Biochemist: A tyrosine stands out among the lysines and arginines at this site on the target, toxin RelE3 from Methanocaldococcus jannaschii. The binder is an antibody Fv, numbered sequentially along each chain.

The target sequence is: MKVLFAKTFVKDLKHVPGHIRKRIKLIIEECQNSNSLNDLKLDIKKIKGYHNYYRIRVGNYRIGIEVNGDTIIFRRVLHRKSIYDYFP

The starting design is: VH: QLQLQESGPGLVKPSETLTLTCTVSGGSISNDEELWVWIRQPPGKGLEWIGHIYDDGDADYNPSLKSRVTVSVDTSKNQFSLKLNSVAATDTALYYCARLNREGGRERMDIWGQGTLVTVSS VL: QSALTQPASVSGSPGQSITISCTGTSSDVGSFGHFSWYQQHPGKAPELMIYKNSNRPSGVSDRFSGSKSGNTASLTISGLQAEDEADYYCSSKANDSTYVFGGGTKLTVL

Backbone model:
């Protein structure tokens, strides 16, 4: 899949603990090497009310993503307490 | 189906500690996107959010009660508990436990206990 | 003082529509856009009527609808019935980790 990053995602990463950032890097690599979300061994769920927005669980953090065809856009990465206030 | 039941004393003396337990049945305290919530309602008055806890023990509290309140969880017993220190007459209320489902951004608190009345009196 | 303001009471006649408002009293409360509404009959636990501004749980009549504009949420009950007479509470996040209820609105059906 093509992988793109929103400016807000890059900004959010500054507040993410180092051990979580390492896991996010591995997730990004898996997305790049896969043909669809269904092929990924990730804890992924669709966002209620949207057909193209999903979240990926990484410990206590959540990655908000948007999927358009073969393209996955990393939009946000926030603590589970905050993610649904700002994403989508 | 998922059910919640409050238990604890109906009468507590002033300055003592109130302890309530909520027992979860028909489901388990294991999903890290669910909050286990305590709410109270003084007689004839409105609802007040006391605090909540995740399955891993991470808790947040109403700032006005934070100095006196502790919420805890025991996943092996499928229970979560409220401890309110130094009670006064103003802590007399109907106490509810509830489940808030945040999974997928739902923000849905549709499962409540029946409530248990706690009276603070000498 | 609740950070969410509701009218103390509203009334309507059977068959009419009524609306109950809920407004955040500071710029932070209600800005998250995630309002919920609860109905409480006397002696009963609150029942969720609307979550996330406009969603109805299964089993809630489509006479109940929710909406939001800015910091103000609205619960509308159409085709008012005697059994709709109850207390109604709104709720929202107060910040990224805490929640708050409105003071409640008593609905009378005349």

Structural biologist: Every structure and outcome here is computed, and none is measured. That tyrosine, target Y84, hydrogen-bonds to heavy-chain E33. Around it, acidic heavy-chain residues pair with target K45, R55, R57, R62, R80 and K81, while the light chain meets the stretch around target D85.

Biochemist: How does light-chain G33→I, in CDR-L1, alter recognition of the target?

Structural biologist: Predicted recognition improves. Glycine has no lasting contact, whereas isoleucine rests against target D85 and Y86, probably filling unused space beside their helix. Nearby packing rearranges too, with heavy-chain R102 settling against target Y84. This mutant becomes the running best.

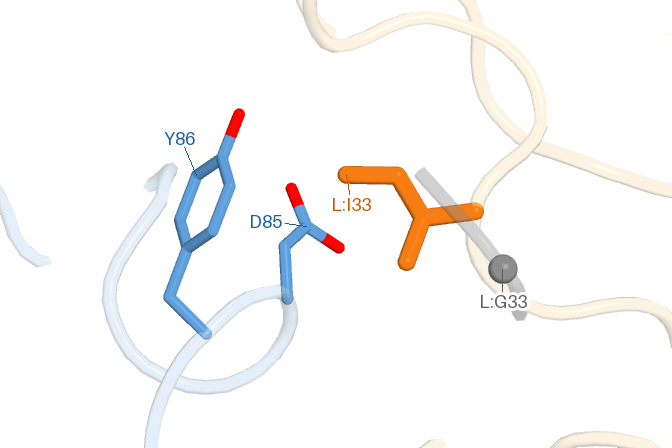
Light-chain G33→I, with the old binder laid onto the new pose, the old residue gray, the new one orange, and target D85 and Y86 blue. Dashes in these pictures mark polar contacts in a single prediction; the text follows the consensus of the predictions, so the two can differ.

Biochemist: Should heavy-chain E107→Q, in CDR-H3, count as a gain-of-binding mutation?

Structural biologist: No, it is predicted to be about neutral. Both side chains touch target Y84, and glutamine replaces a like-charge approach to target D85 with a hydrogen bond. However, heavy-chain D58 and D60 lose their salt bridges to target K81, which may cancel the benefit. The running best keeps glutamate.

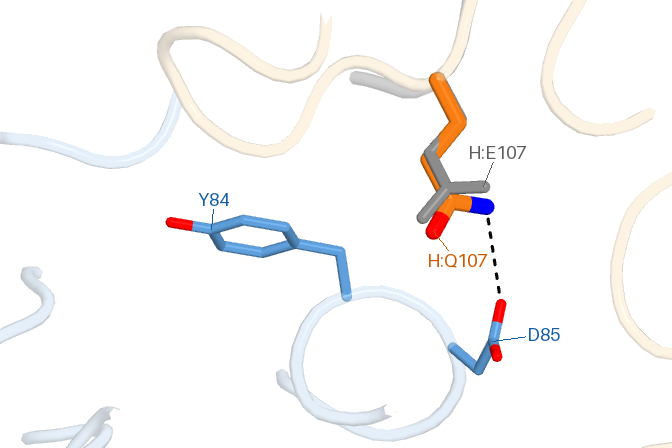
Heavy-chain E107→Q beside target Y84 and D85.

Biochemist: Say we put heavy-chain D56→E into CDR-H2. Gain, loss, or no real change?

Structural biologist: A predicted loss, so aspartate stays. Either acid pairs with target R80, but heavy-chain R102 comes away from target Y84, and heavy-chain E103 loses its salt bridge to target K45. Perhaps accommodating the longer side chain disturbs the fit elsewhere.

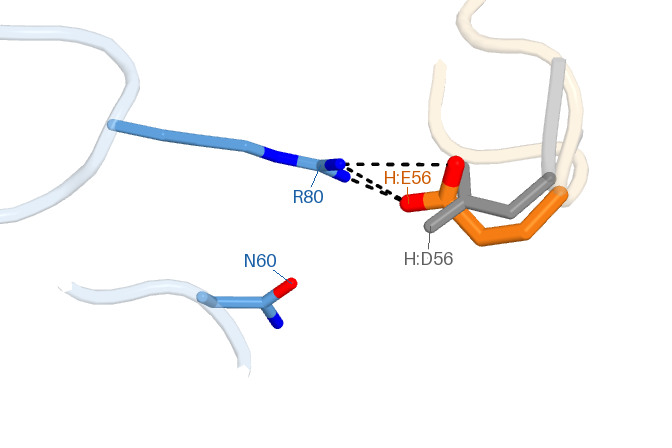
Heavy-chain D56→E with target N60 and R80.

Biochemist: What consequence does heavy-chain R106→E, in CDR-H3, have for binding?

Structural biologist: Essentially none in the model. Arginine lies against target K48 despite their like charges, and glutamate turns that into a salt bridge. Yet other contacts shift, including loss of the backbone hydrogen bond between heavy-chain G104 and that lysine, so the exchange may even out. The running best is unchanged.

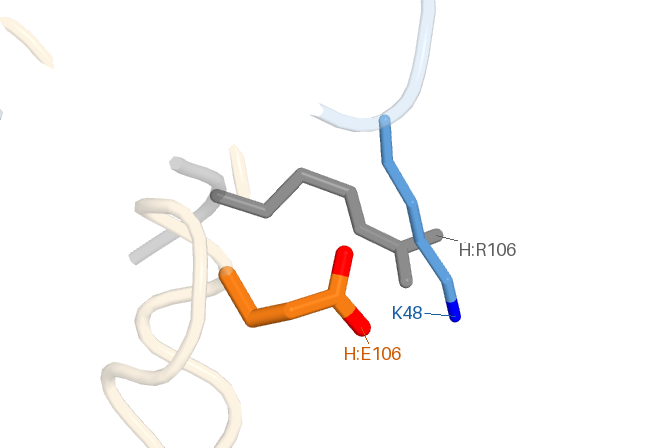
Heavy-chain R106→E next to target K48.

Biochemist: Does the heavy-chain Y54→W mutant, altered in CDR-H2, hold onto the target as well as before?

Structural biologist: Yes, and it is predicted to hold on better, so it becomes the running best. Both rings lie against target R80 and K81. The broader indole might cover those long side chains more fully, but the partners are the same and don't explain the gain.

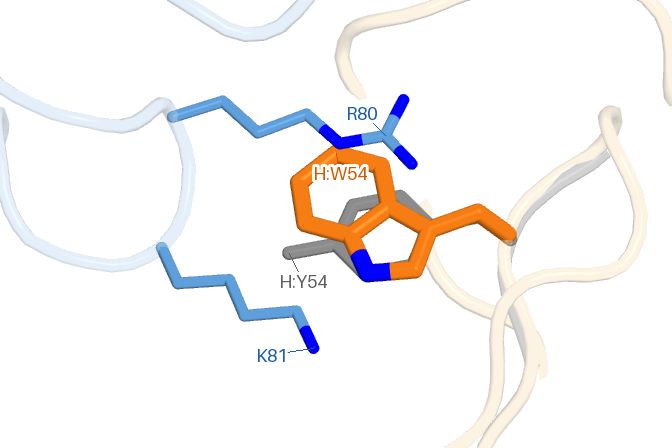
Heavy-chain Y54→W with target R80 and K81.

Biochemist: Up, down, or flat: binding after light-chain D96→P, in CDR-L3?

Structural biologist: Up, by prediction. Aspartate has no consistent partner, while proline nestles against target K81 as light-chain S97 gives up that contact. Its ring may suit the lysine's hydrocarbon stem and steady the loop. Proline joins the running best.

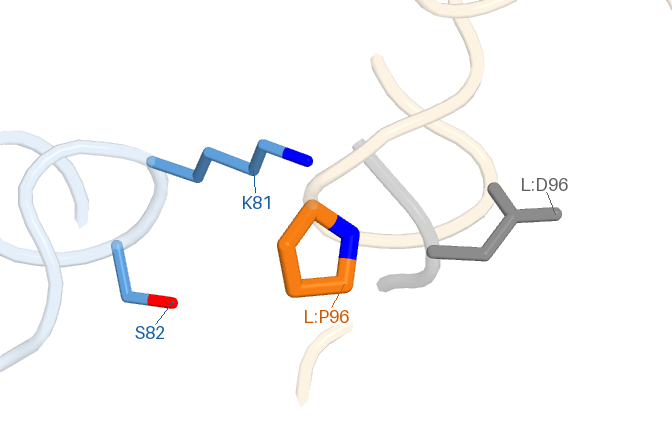
Light-chain D96→P near target K81 and S82.

Biochemist: How does the reversal, heavy-chain W54→Y, affect recognition now?

Structural biologist: Modelled recognition is about the same. Either ring now touches target R80, though with tyrosine, heavy-chain D58 loses its salt bridge to target K81. Tryptophan's earlier advantage may depend on its surroundings, which now include light-chain P96. The running best retains tryptophan.

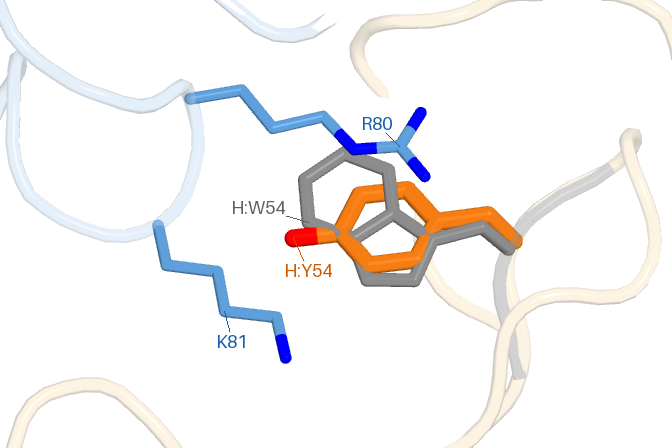
Heavy-chain W54→Y with target R80 and K81.

Biochemist: Is light-chain I33→F a gain-of-binding mutation?

Structural biologist: No, predicted binding falls sharply. Isoleucine touches target D85 and Y86, but phenylalanine keeps only D85. Heavy-chain R102 also leaves target Y84, and heavy-chain G104 loses its backbone bond to target K48. The space seems to suit a compact, branched side chain better than a large flat ring, so isoleucine stays.

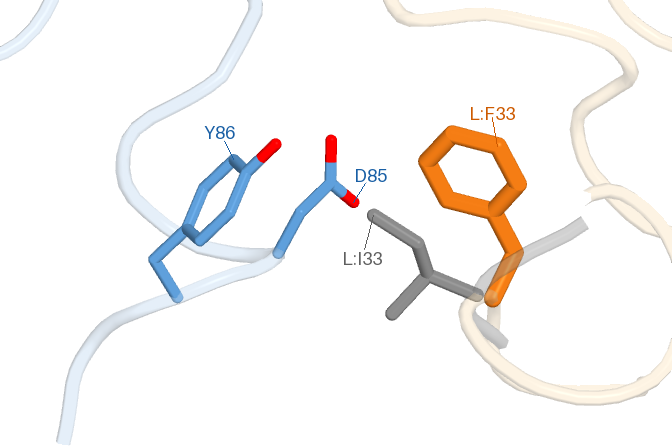
Light-chain I33→F beside target D85 and Y86.

Biochemist: Suppose we introduce heavy-chain G105→W into CDR-H3. Gain, loss, or little change?

Structural biologist: A large predicted loss. Glycine only grazes target I47 and Y84. Tryptophan presses against both, reaches target R55, R62, I83 and F87, and hydrogen-bonds to the target backbone. Meanwhile, heavy-chain D32 loses its salt bridges to target K45 and R55. The bulk probably disrupts more than it adds, and the running best keeps glycine.

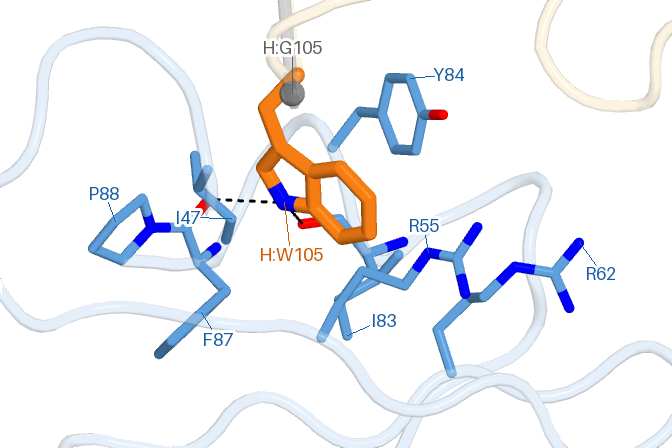
Heavy-chain G105→W among target I47, R55, R62, I83, Y84, F87 and P88.

Biochemist: What does heavy-chain N31→W, in CDR-H1, do to binding?

Structural biologist: Binding is expected to weaken. Asparagine just brushes target K45, and tryptophan makes only glancing contact with target R57. Some contacts form elsewhere, but neighbouring heavy-chain D32 loses its packing against target R57 and its salt bridge to target R62. The ring may unsettle that neighbour without finding a place of its own. Asparagine stays.

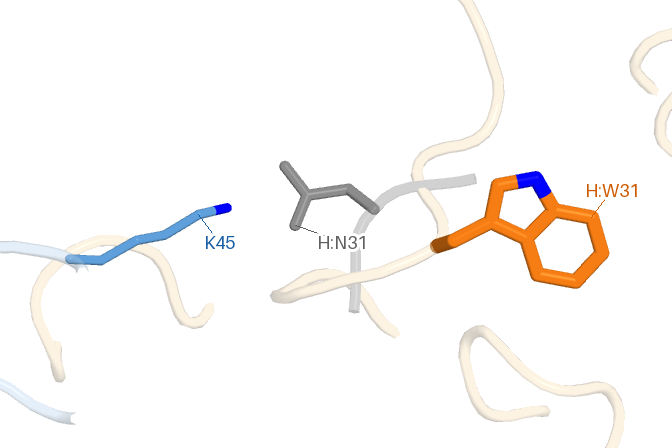
Heavy-chain N31→W near target K45.

Biochemist: With heavy-chain D60→Y, in CDR-H2, does the antibody hold on as well as before?

Structural biologist: No, it holds on less well in the prediction. Aspartate forms a salt bridge with target K81, whereas tyrosine finds no stable partner. The antibody also shifts on the target, and heavy-chain D32 loses its pairing with target K45 and R55. The charge may help set the orientation, and the running best keeps it.

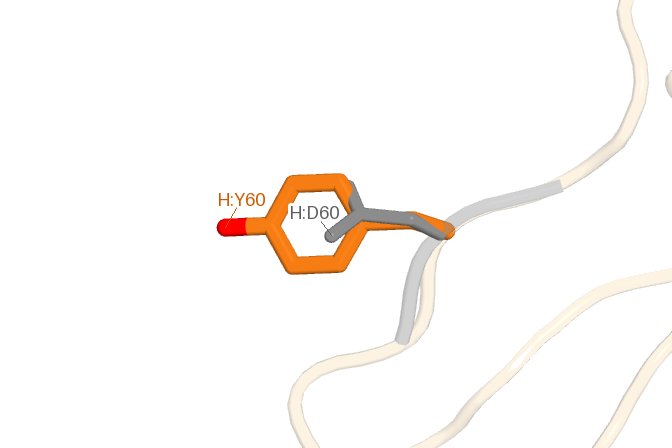
Heavy-chain D60→Y, with the old binder laid onto the new pose and no target residue close enough to draw.

Biochemist: Is binding up, down, or flat after heavy-chain G105→L?

Structural biologist: Far down, as computed. Where glycine skims the surface, leucine contacts target I47, Y84, F87 and P88, but heavy-chain G104 and R106 lose their contacts with target K48. Since tryptophan also fares badly, the loop probably needs glycine's small size or backbone freedom. The running best stands.

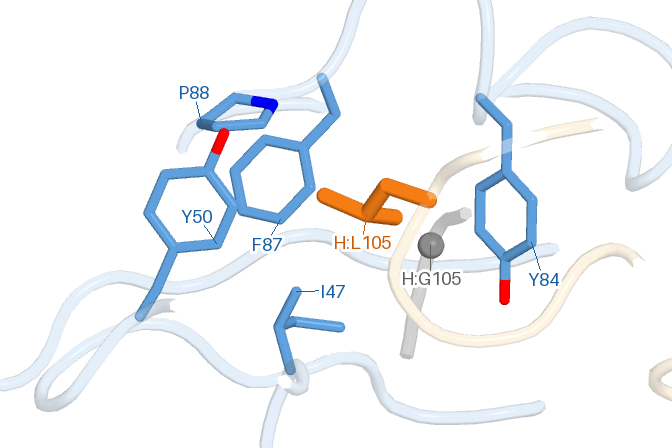
Heavy-chain G105→L among target I47, Y50, Y84, F87 and P88.

Biochemist: How does light-chain H34→F, in CDR-L1, change recognition?

Structural biologist: Predicted recognition is essentially unchanged. Either ring leans on target D85, suggesting that histidine's polar atoms matter little here. Heavy-chain D58 loses its salt bridge to target K81 without evident cost. Histidine remains in the running best.

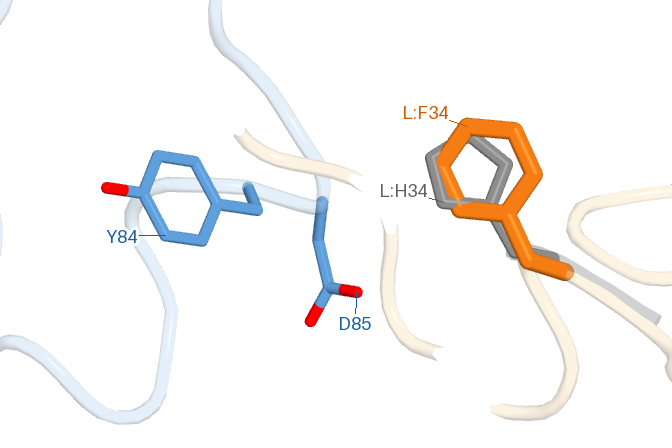
Light-chain H34→F beside target Y84 and D85.

Biochemist: Should heavy-chain R106→G be considered a gain-of-binding mutation?

Structural biologist: No, its modelled effect is about neutral. Glycine gives up arginine's contact with target K48, and heavy-chain G104 loses its backbone bond there, while light-chain K52 gains a hydrogen bond to target Y50. Together with the glutamate mutant, this suggests the side chain contributes little overall. The running best keeps arginine.

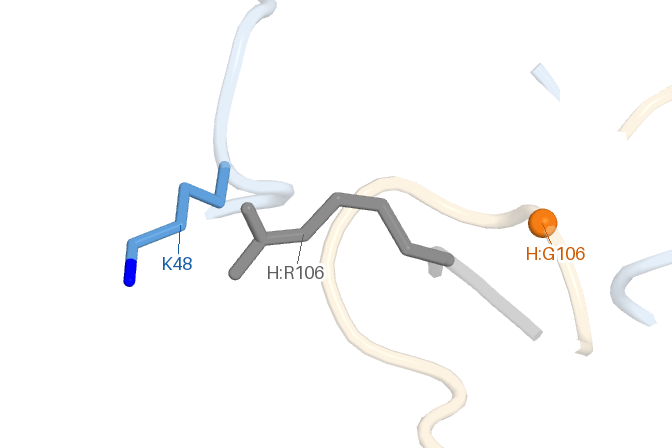
Heavy-chain R106→G next to target K48.

Biochemist: Which design comes out best overall?

Structural biologist: The one combining light-chain G33→I, heavy-chain Y54→W and light-chain D96→P. It is predicted to bind far better than the starting design, and its interface is modelled with confidence.

Its sequence is: VH: QLQLQESGPGLVKPSETLTLTCTVSGGSISNDEELWVWIRQPPGKGLEWIGHIWDDGDADYNPSLKSRVTVSVDTSKNQFSLKLNSVAATDTALYYCARLNREGGRERMDIWGQGTLVTVSS VL: QSALTQPASVSGSPGQSITISCTGTSSDVGSFIHFSWYQQHPGKAPELMIYKNSNRPSGVSDRFSGSKSGNTASLTISGLQAEDEADYYCSSKANPSTYVFGGGTKLTVL

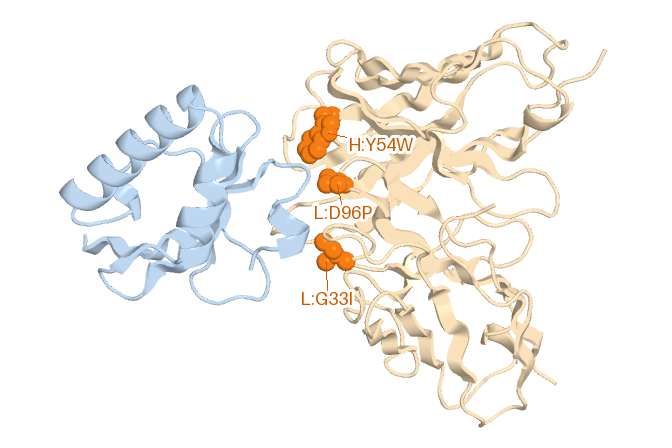
The whole final complex, with the target pale blue, the binder pale orange, and side chains that differ from the start as orange spheres.

Biochemist: So what does this target want from a binder?

Structural biologist: The predictions favor acidic side chains facing its basic surface. Heavy-chain D32, E33 and E103 engage the patch formed by target K45, R55, R57 and R62, though none is mutated here. Heavy-chain D56, D58 and D60 serve target R80 and K81, with aspartate preferred over glutamate at 56 and over tyrosine at 60.

Around those charges, they favor well-fitted packing: a branched hydrophobic residue at light-chain 33 against target D85 and Y86, and proline at light-chain 96 against target K81. An aromatic ring at heavy-chain 54 suits target R80, with tryptophan and tyrosine comparable once that proline is present.

They favor keeping glycine at heavy-chain 105 and avoiding large rings at heavy-chain 31 and light-chain 33. Heavy-chain 106 and 107 and light-chain 34 tolerate the mutations tried, without benefit. Extra contacts or a better local charge match seem to offer little when they come at the expense of the surrounding interface.